# Editing a minibinder against a DUF86 domain-containing protein

The target is a DUF86 domain-containing protein from Endozoicomonadaceae.

Target sequence: MDDVLLNKMAIIERCLARVDEEYCGHEEELMTNFTRQDAIILNIQRACQACIDMGNRTLALLKSQTVQESREVFDVLAEKKIISAELAHRMKMMVGFRNIAVHEYQRLDINIMKAVIEEHLGDLRFFGKTLLASQLD

Starting minibinder: DLRALFRGASPAERRRDAEFLSAVALVRIVRKLGPDTPAGRAAKRIAKGEAIDEITDEEYDAVLEELQ

Modelled complex:
Amino acid sequence: MDDVLLNKMAIIERCLARVDEEYCGHEEELMTNFTRQDAIILNIQRACQACIDMGNRTLALLKSQTVQESREVFDVLAEKKIISAELAHRMKMMVGFRNIAVHEYQRLDINIMKAVIEEHLGDLRFFGKTLLASQLD
Amino acid sequence: DLRALFRGASPAERRRDAEFLSAVALVRIVRKLGPDTPAGRAAKRIAKGEAIDEITDEEYDAVLEELQ
Repeated sequence: MDDVLLNKMAIIERCLARVDEEYCGHEEELMTNFTRQDAIILNIQRACQACIDMGNRTLALLKSQTVQESREVFDVLAEKKIISAELAHRMKMMVGFRNIAVHEYQRLDINIMKAVIEEHLGDLRFFGKTLLASQLD
Repeated sequence: DLRALFRGASPAERRRDAEFLSAVALVRIVRKLGPDTPAGRAAKRIAKGEAIDEITDEEYDAVLEELQ
């Protein structure tokens, strides 16, 4: 079992737990609590980066080509049938969201943040679980 | 209490409840005990999302003991 993959999955799980702690029970104050928004964004960013790192590590363990762009790793994983094409697409969308949130400096639309938390964080967890579980074969 | 989650649950309920278990913790159980022990076999199935409905109550109990 690869310790790098295991450590990256632990980061994902911890970051998603932090998002849950900041979001659940605090939905009504989220619009005005910028510290909470920042903690959520930071932890989503860290979880997304850990997913990218897990993808690159998986490809390295398969002695596959090194990818140069964050989104490309998901396409290569899908080509190798390690993840579905649908999951690859959803992961690329999540990395796109992170880049906008970090790069734009502006506060995110709160409804977009809520949708990401409620509908798309599970994709990050499932991605990491899928890669980690492949090591049990 | 994780034991309450798994005892008496239908196969569908077990599948839903299994996603609350940390994937890292499950893999560590398999690594520690091996995939052929009751806890290791069940932890591997839960981590992979395969044959969860074939996991016995005794195997689930073994996983829960390792998580505590």

Every structure and binding effect described here is a computer prediction, not a measurement.

## The binder's third helix and its neighbours

What happens when E19N and A23L are made together? Binder Glu19 has no steady contact, while Ala23, at the start of helix 3, rests against target Met9 and Lys129 and hydrogen-bonds through its backbone to target Glu13. The modelled interaction gets weaker, so the starting design remains the parent. The mutant has no reliable placement on the target, and neither edit can be singled out as the cause.

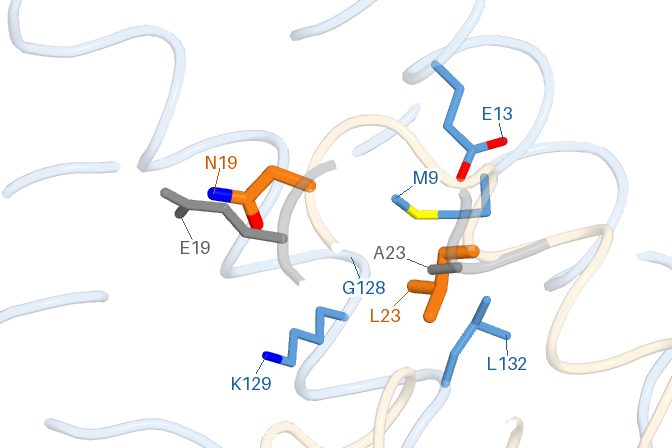
A23L and E19N near target Met9, Glu13, Lys129 and Leu132, with old side chains gray, new ones orange and target residues blue. Here and below, any dashes link polar atoms that lie close in one sampled model; the text follows the consensus of the predictions, so the two can differ.

And if E19N is combined with V27M and A47V? Binder Val27 sits against target Met1, Leu6, Leu132 and Leu136, and Ala47, in helix 4, only brushes target Lys129, Ala133 and Leu136. This mutant is expected to be a stronger binder and becomes the parent. Met27 keeps all four partners, Val47 settles onto Ala133 and Leu136, and Asn19 grazes Lys129, although binder Val24 and Val30 lose some packing. Larger nonpolar side chains may fill this greasy surface better, but the gain belongs to the edits as a group.

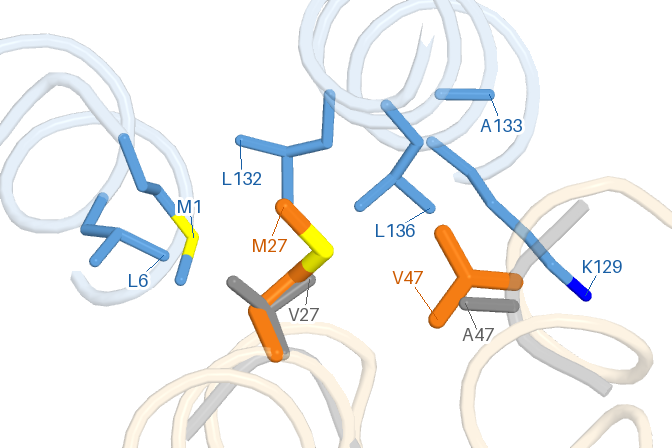
V27M and A47V with target Met1, Leu6, Lys129, Leu132, Ala133 and Leu136.

How does the pair M27F and R31Q fare? Binder Met27 lies among its four nonpolar partners, and Arg31 leans on target Met1 and forms a salt bridge with target Asp3. Predicted affinity is lower, and both edits are dropped. Phe27 keeps the same partners and adds target Gln135, and binder Lys44 gains a salt bridge to target Asp137, but Gln31 only skims Met1 and Leu6. Losing the charge pair with Asp3 could be the cost, as could the rigid ring at position 27.

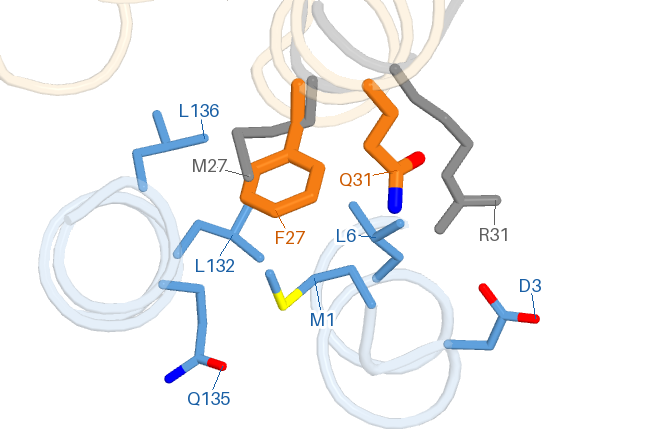
M27F and R31Q with target Met1, Asp3, Leu6, Leu132, Gln135 and Leu136.

## Binder loops and the patch around target Leu136

Does G49D matter, at a binder loop position with no steady contact? The modelled interaction stays about the same, and the parent is kept. Asp49 finds no partner either. Elsewhere, binder Arg31 gains a hydrogen bond to the backbone of target Met1, while Ala23 slips off target Met9.

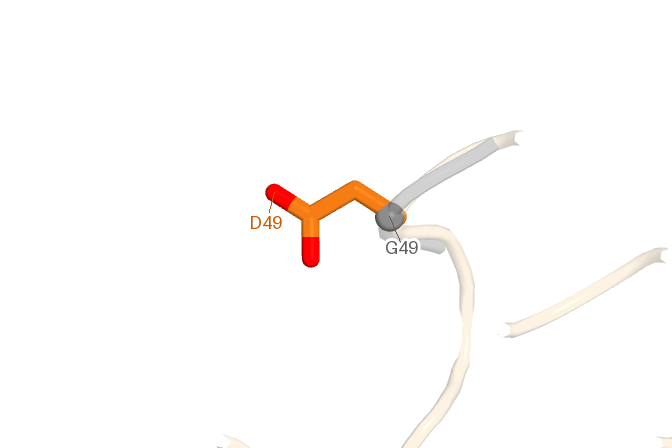
G49D, with no target residue close enough to be drawn.

What about L21F, in the loop before helix 3, where binder Leu21 has no lasting hold on the target? Predicted affinity is essentially unchanged, so Leu21 stays. Phe21 makes no steady contact, and a larger hydrophobic group presumably offers little without a surface to cover.

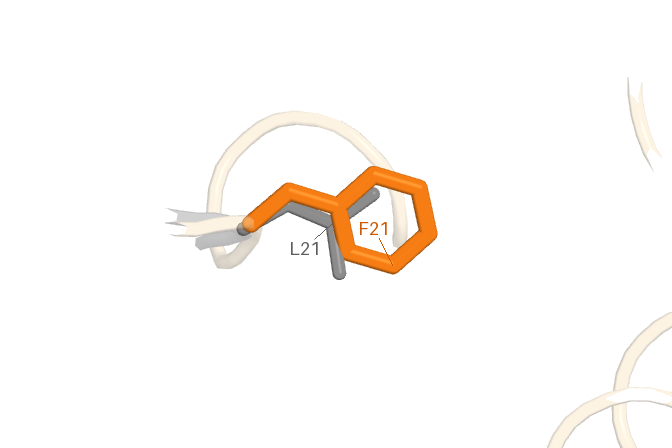
L21F, with no target residue near enough to be shown.

What does one extra carbon do in V30I, where binder Val30 only just reaches target Leu136? The mutant is superior by the score, and Ile30 is carried forward. It packs properly against Leu136, and binder Arg31 picks up a hydrogen bond to the backbone of target Met1. The longer side chain probably closes a small gap between two nonpolar surfaces.

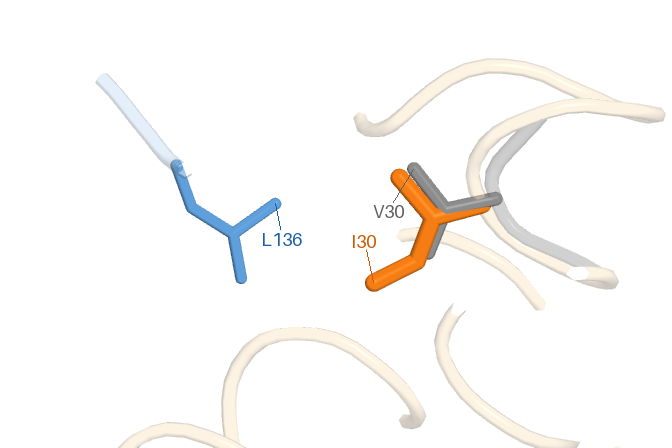
V30I beside target Leu136.

Next is K44R: how does one positive residue compare with another, given that binder Lys44 lies on target Leu136 and pairs with target Asp137? The mutant is expected to bind about as well as the parent, which is retained. Arg44 has no salt bridge and only brushes Leu136, suggesting that Lys44's particular contacts contribute little.

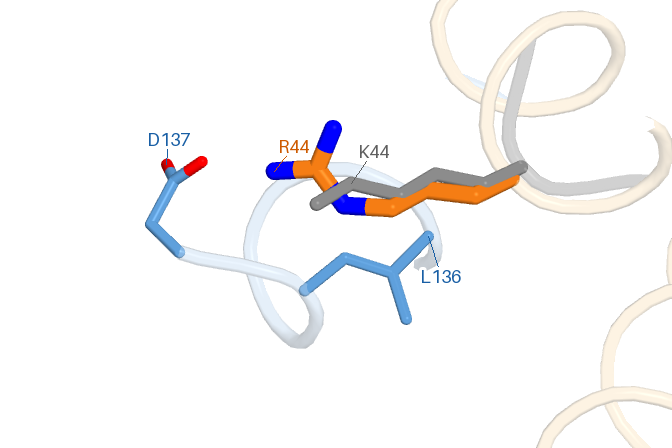
K44R with target Leu136 and Asp137.

## Along helix 3

What follows from making A23G, M27L and K48E at once? Binder Ala23 touches target Met9 and bonds through its backbone to Glu13, Met27 occupies the nonpolar patch, and Lys48 contacts target Leu136 and pairs with Asp137. The modelled interaction gets much weaker, and the edits are discarded. No dependable pose emerges. Glycine removes packing and can loosen a helix, leucine changes the fit, and glutamate would put a negative charge beside Asp137, so any of them could contribute.

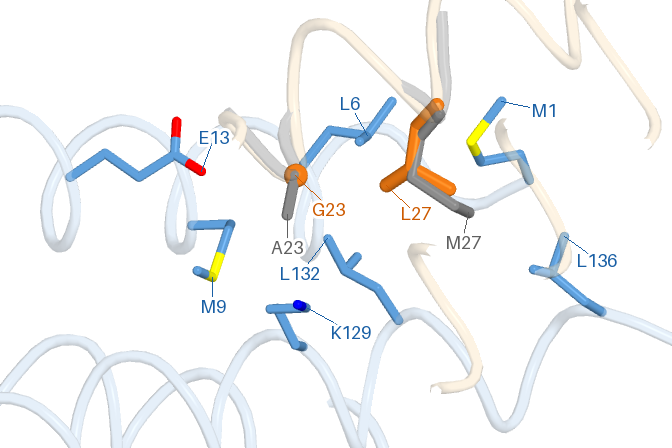
M27L and A23G, laid onto the parent's pose, with target Met1, Leu6, Met9, Glu13, Lys129, Leu132 and Leu136.

Binder Ser22, just ahead of helix 3, hydrogen-bonds to target Glu13; what does S22N, another polar residue, do there? Predicted affinity is far lower, so serine stays. Asn22 hardly reaches Glu13, the backbone bonds from binder Ala23 and Val24 to that glutamate disappear, and Ala23 leaves target Met9. The short serine seems to let Glu13 nestle against the start of the helix, where free backbone NH groups welcome a negative charge.

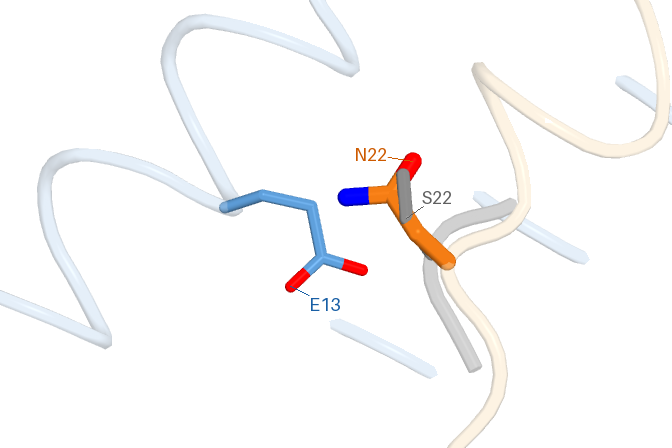
S22N beside target Glu13.

How does I30N play out, with binder Ile30 resting on target Leu136? This mutant is far inferior by the score and is set aside. It cannot be placed on the target with confidence. Asparagine is similar in size but polar, and a leucine offers its amide no hydrogen bond. Valine, isoleucine and asparagine together suggest that this position needs both reach and nonpolar character.

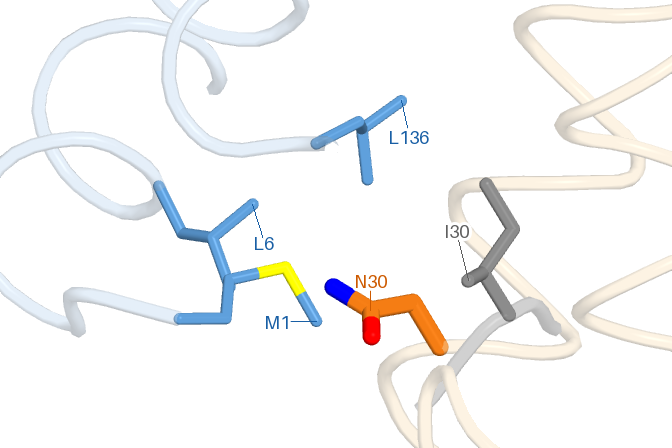
I30N, laid onto the parent's pose, with target Met1, Leu6 and Leu136.

What does A23L do alone in the present parent, where binder Ala23 touches target Met9 and bonds through its backbone to Glu13? The modelled interaction gets stronger, and this mutant is the new parent. Leu23 keeps both contacts and extends to target Arg125 and Lys129, whose long side chains have nonpolar stems. The backbones of binder Asn19 and Leu21 now bond to Arg125, and Val47 reaches target Leu132, though binder Ile46 loses a backbone bond to Lys129.

The first mutant also had Leu23 and Asn19, yet scored below its parent. It lacked Met27, Ile30 and Val47, so leucine's benefit appears to depend on the surrounding packing.

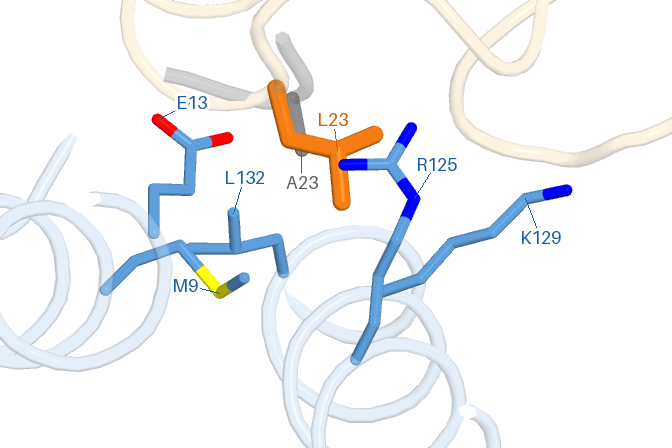
A23L with target Met9, Glu13, Arg125, Lys129 and Leu132.

## The rim of the interface

What do L21F, G49D and L64F add up to? Binder Leu21 now bonds to target Arg125 through its backbone, Gly49 grazes target Lys129, and Leu64, in helix 5, has no steady contact. Predicted affinity hardly moves, and none of the edits is kept. Phe21 preserves the backbone bond, Phe64 finds no partner, Asp49 forms a salt bridge with Lys129, and binder Lys48 gains packing on target Ala133. A charge pair at the rim may earn little because water competes for both partners.

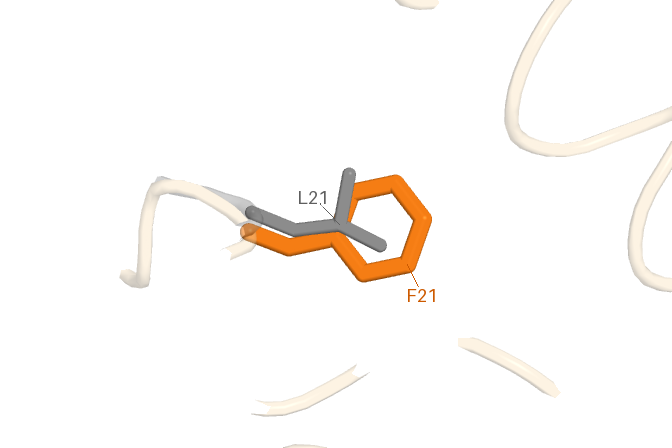
L21F, with no target residue within drawing range.

Neither binder Asp17, in helix 2, nor Ile52, in a loop, has a steady target contact, so what comes of D17N with I52V? The mutant is expected to be a stronger binder, and both edits pass into the parent. Asn17 and Val52 make no steady contact either, so the contacts do not explain the gain. An effect on the binder's own fold or charge is possible.

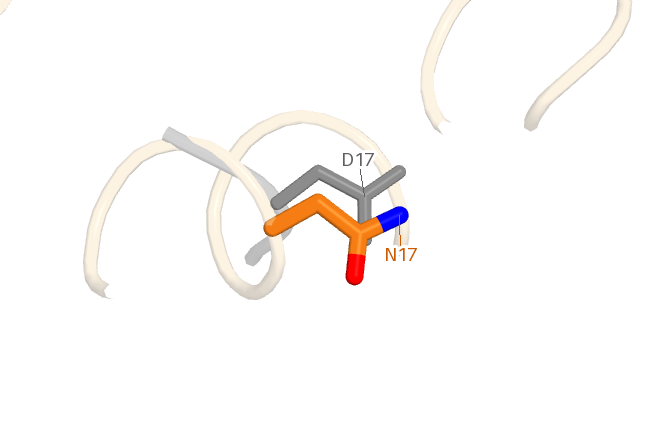
D17N, with no target residue close enough to appear.

What if L21Q accompanies S22N, at the binder residues that hydrogen-bond to target Arg125 and Glu13, respectively? The result is far inferior by the score, and the parent stands. Gln21 retains the backbone bond to Arg125, whereas Asn22 lies against Glu13 without bonding to it. Since S22N alone was very costly in an earlier parent, it is the likelier cause.

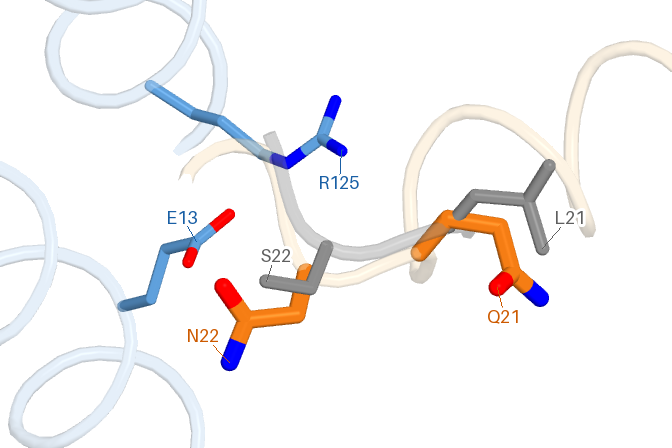
L21Q and S22N with target Glu13 and Arg125.

## Helices 3 and 4

Binder Leu23 sits among target Met9, Arg125 and Lys129, with its backbone bonded to Glu13; how does L23W compare? Predicted affinity is much lower, so leucine remains. The model finds no convincing bound arrangement. A site that takes alanine or leucine probably lacks room for tryptophan's rigid double ring.

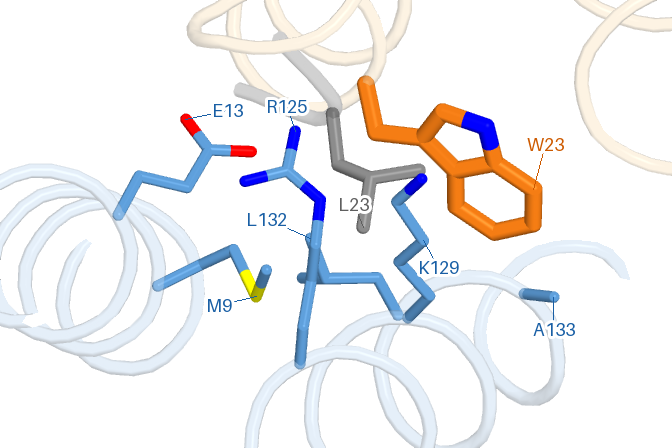
L23W with target Met9, Glu13, Arg125, Lys129, Leu132 and Ala133.

And L23Q with K44L, which replaces that same leucine along with the binder lysine lying on target Leu136? This mutant is expected to be a much weaker binder and is not taken forward. Leu44 still covers Leu136, and Gln23 keeps Met9, Lys129 and Glu13, but it loses Arg125. The bonds from binder Asn19 and Leu21 to Arg125 vanish, as does Val47's contact with target Leu132, while binder Val24 and Ile46 regain backbone bonds to Glu13 and Lys129. This largely reverses the changes that came with Leu23, which points toward the polar glutamine without clearing K44L.

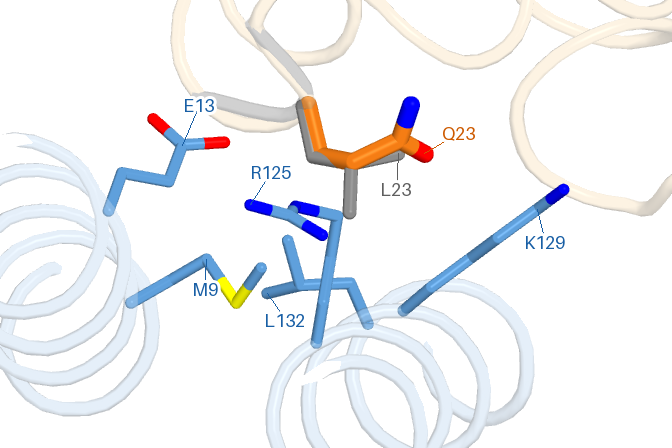
L23Q with target Met9, Glu13, Arg125, Lys129 and Leu132.

What is the effect of L21G with M27N? Binder Leu21 supplies a backbone bond to target Arg125, and Met27 contacts target Met1, Leu6, Leu132 and Leu136. The modelled interaction becomes far weaker, leaving the parent in place. No trustworthy pose is found. A short amide seems poorly suited to four nonpolar neighbours, although glycine may also make the loop too mobile.

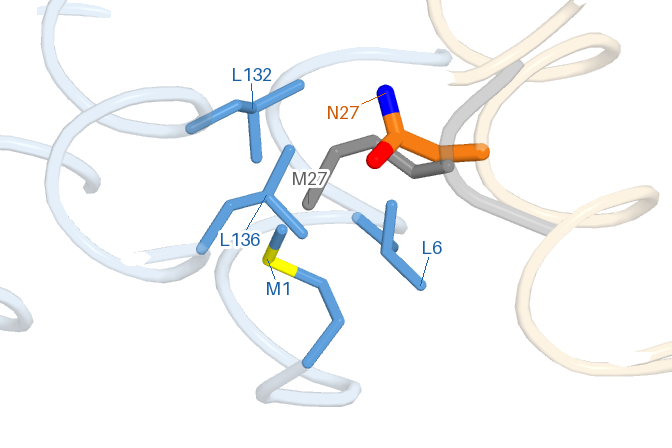
M27N with target Met1, Leu6, Leu132 and Leu136.

How much does I46A matter, when binder Ile46, in helix 4, merely brushes target Lys129? Predicted affinity is far lower, and isoleucine is kept. The mutant has no well-defined position on the target. So faint a contact does not account for this; Ile46 may instead support the binder's own core and hold its helices in place.

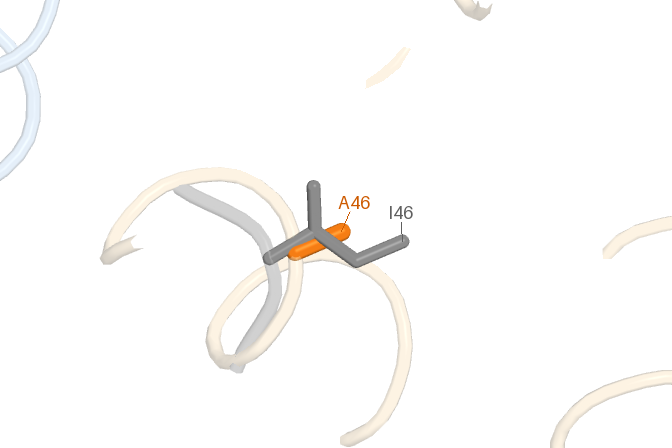
I46A, with no target residue near enough to be drawn.

Where does L21D with R31T lead? Binder Leu21 bonds through its backbone to target Arg125, while Arg31 lies on target Met1 and pairs with Asp3. The mutant is greatly inferior by the score, and neither edit is adopted. Its bound pose is uncertain. Threonine is too short to copy arginine's contacts and has no charge, which fits the earlier loss with Gln31, but Asp21 could also disturb the loop.

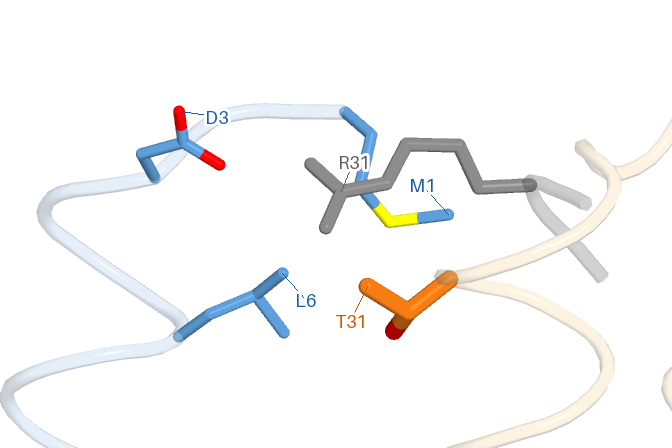
R31T, laid onto the parent's pose, with target Met1, Asp3 and Leu6.

## The interface as a whole

The best design carries D17N, E19N, A23L, V27M, V30I, A47V and I52V. Its interface is modelled with confidence, and it is expected to be a far stronger binder than the starting design.

Final sequence: DLRALFRGASPAERRRNANFLSLVALMRIIRKLGPDTPAGRAAKRIVKGEAVDEITDEEYDAVLEELQ

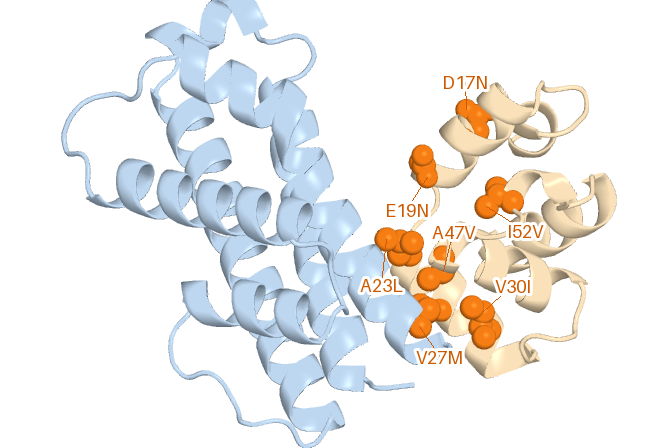
The whole final complex, with the target pale blue, the binder pale orange and side chains that differ from the start as orange spheres.

The predictions favor a well-fitted nonpolar face over target Met1, Leu6, Met9, Leu132, Ala133 and Leu136. Binder Ile30 and, once its neighbours are in place, Leu23 have the clearest individual support. Met27 and Val47 arrived as part of a group, and Val24 adds packing on target Met9, Ala10 and Glu13.

Around that face, the models favor a small hydrogen-bonding serine at binder position 22 for target Glu13, and a loop whose backbone at 19 and 21 can meet target Arg125. Positive side chains at 31 and 48 complement target Asp3 and Asp137, though neither was changed alone. Ile46 is worth keeping despite its slight contact, while the edits tried alone at 21, 44 and 49 make little difference.

The predictions argue against asparagine at 22 or 30, tryptophan at 23 and alanine at 46. With less certainty, because other edits came along, they also disfavor polar residues at 23 or 27 and the loss of the charge at 31 or 48.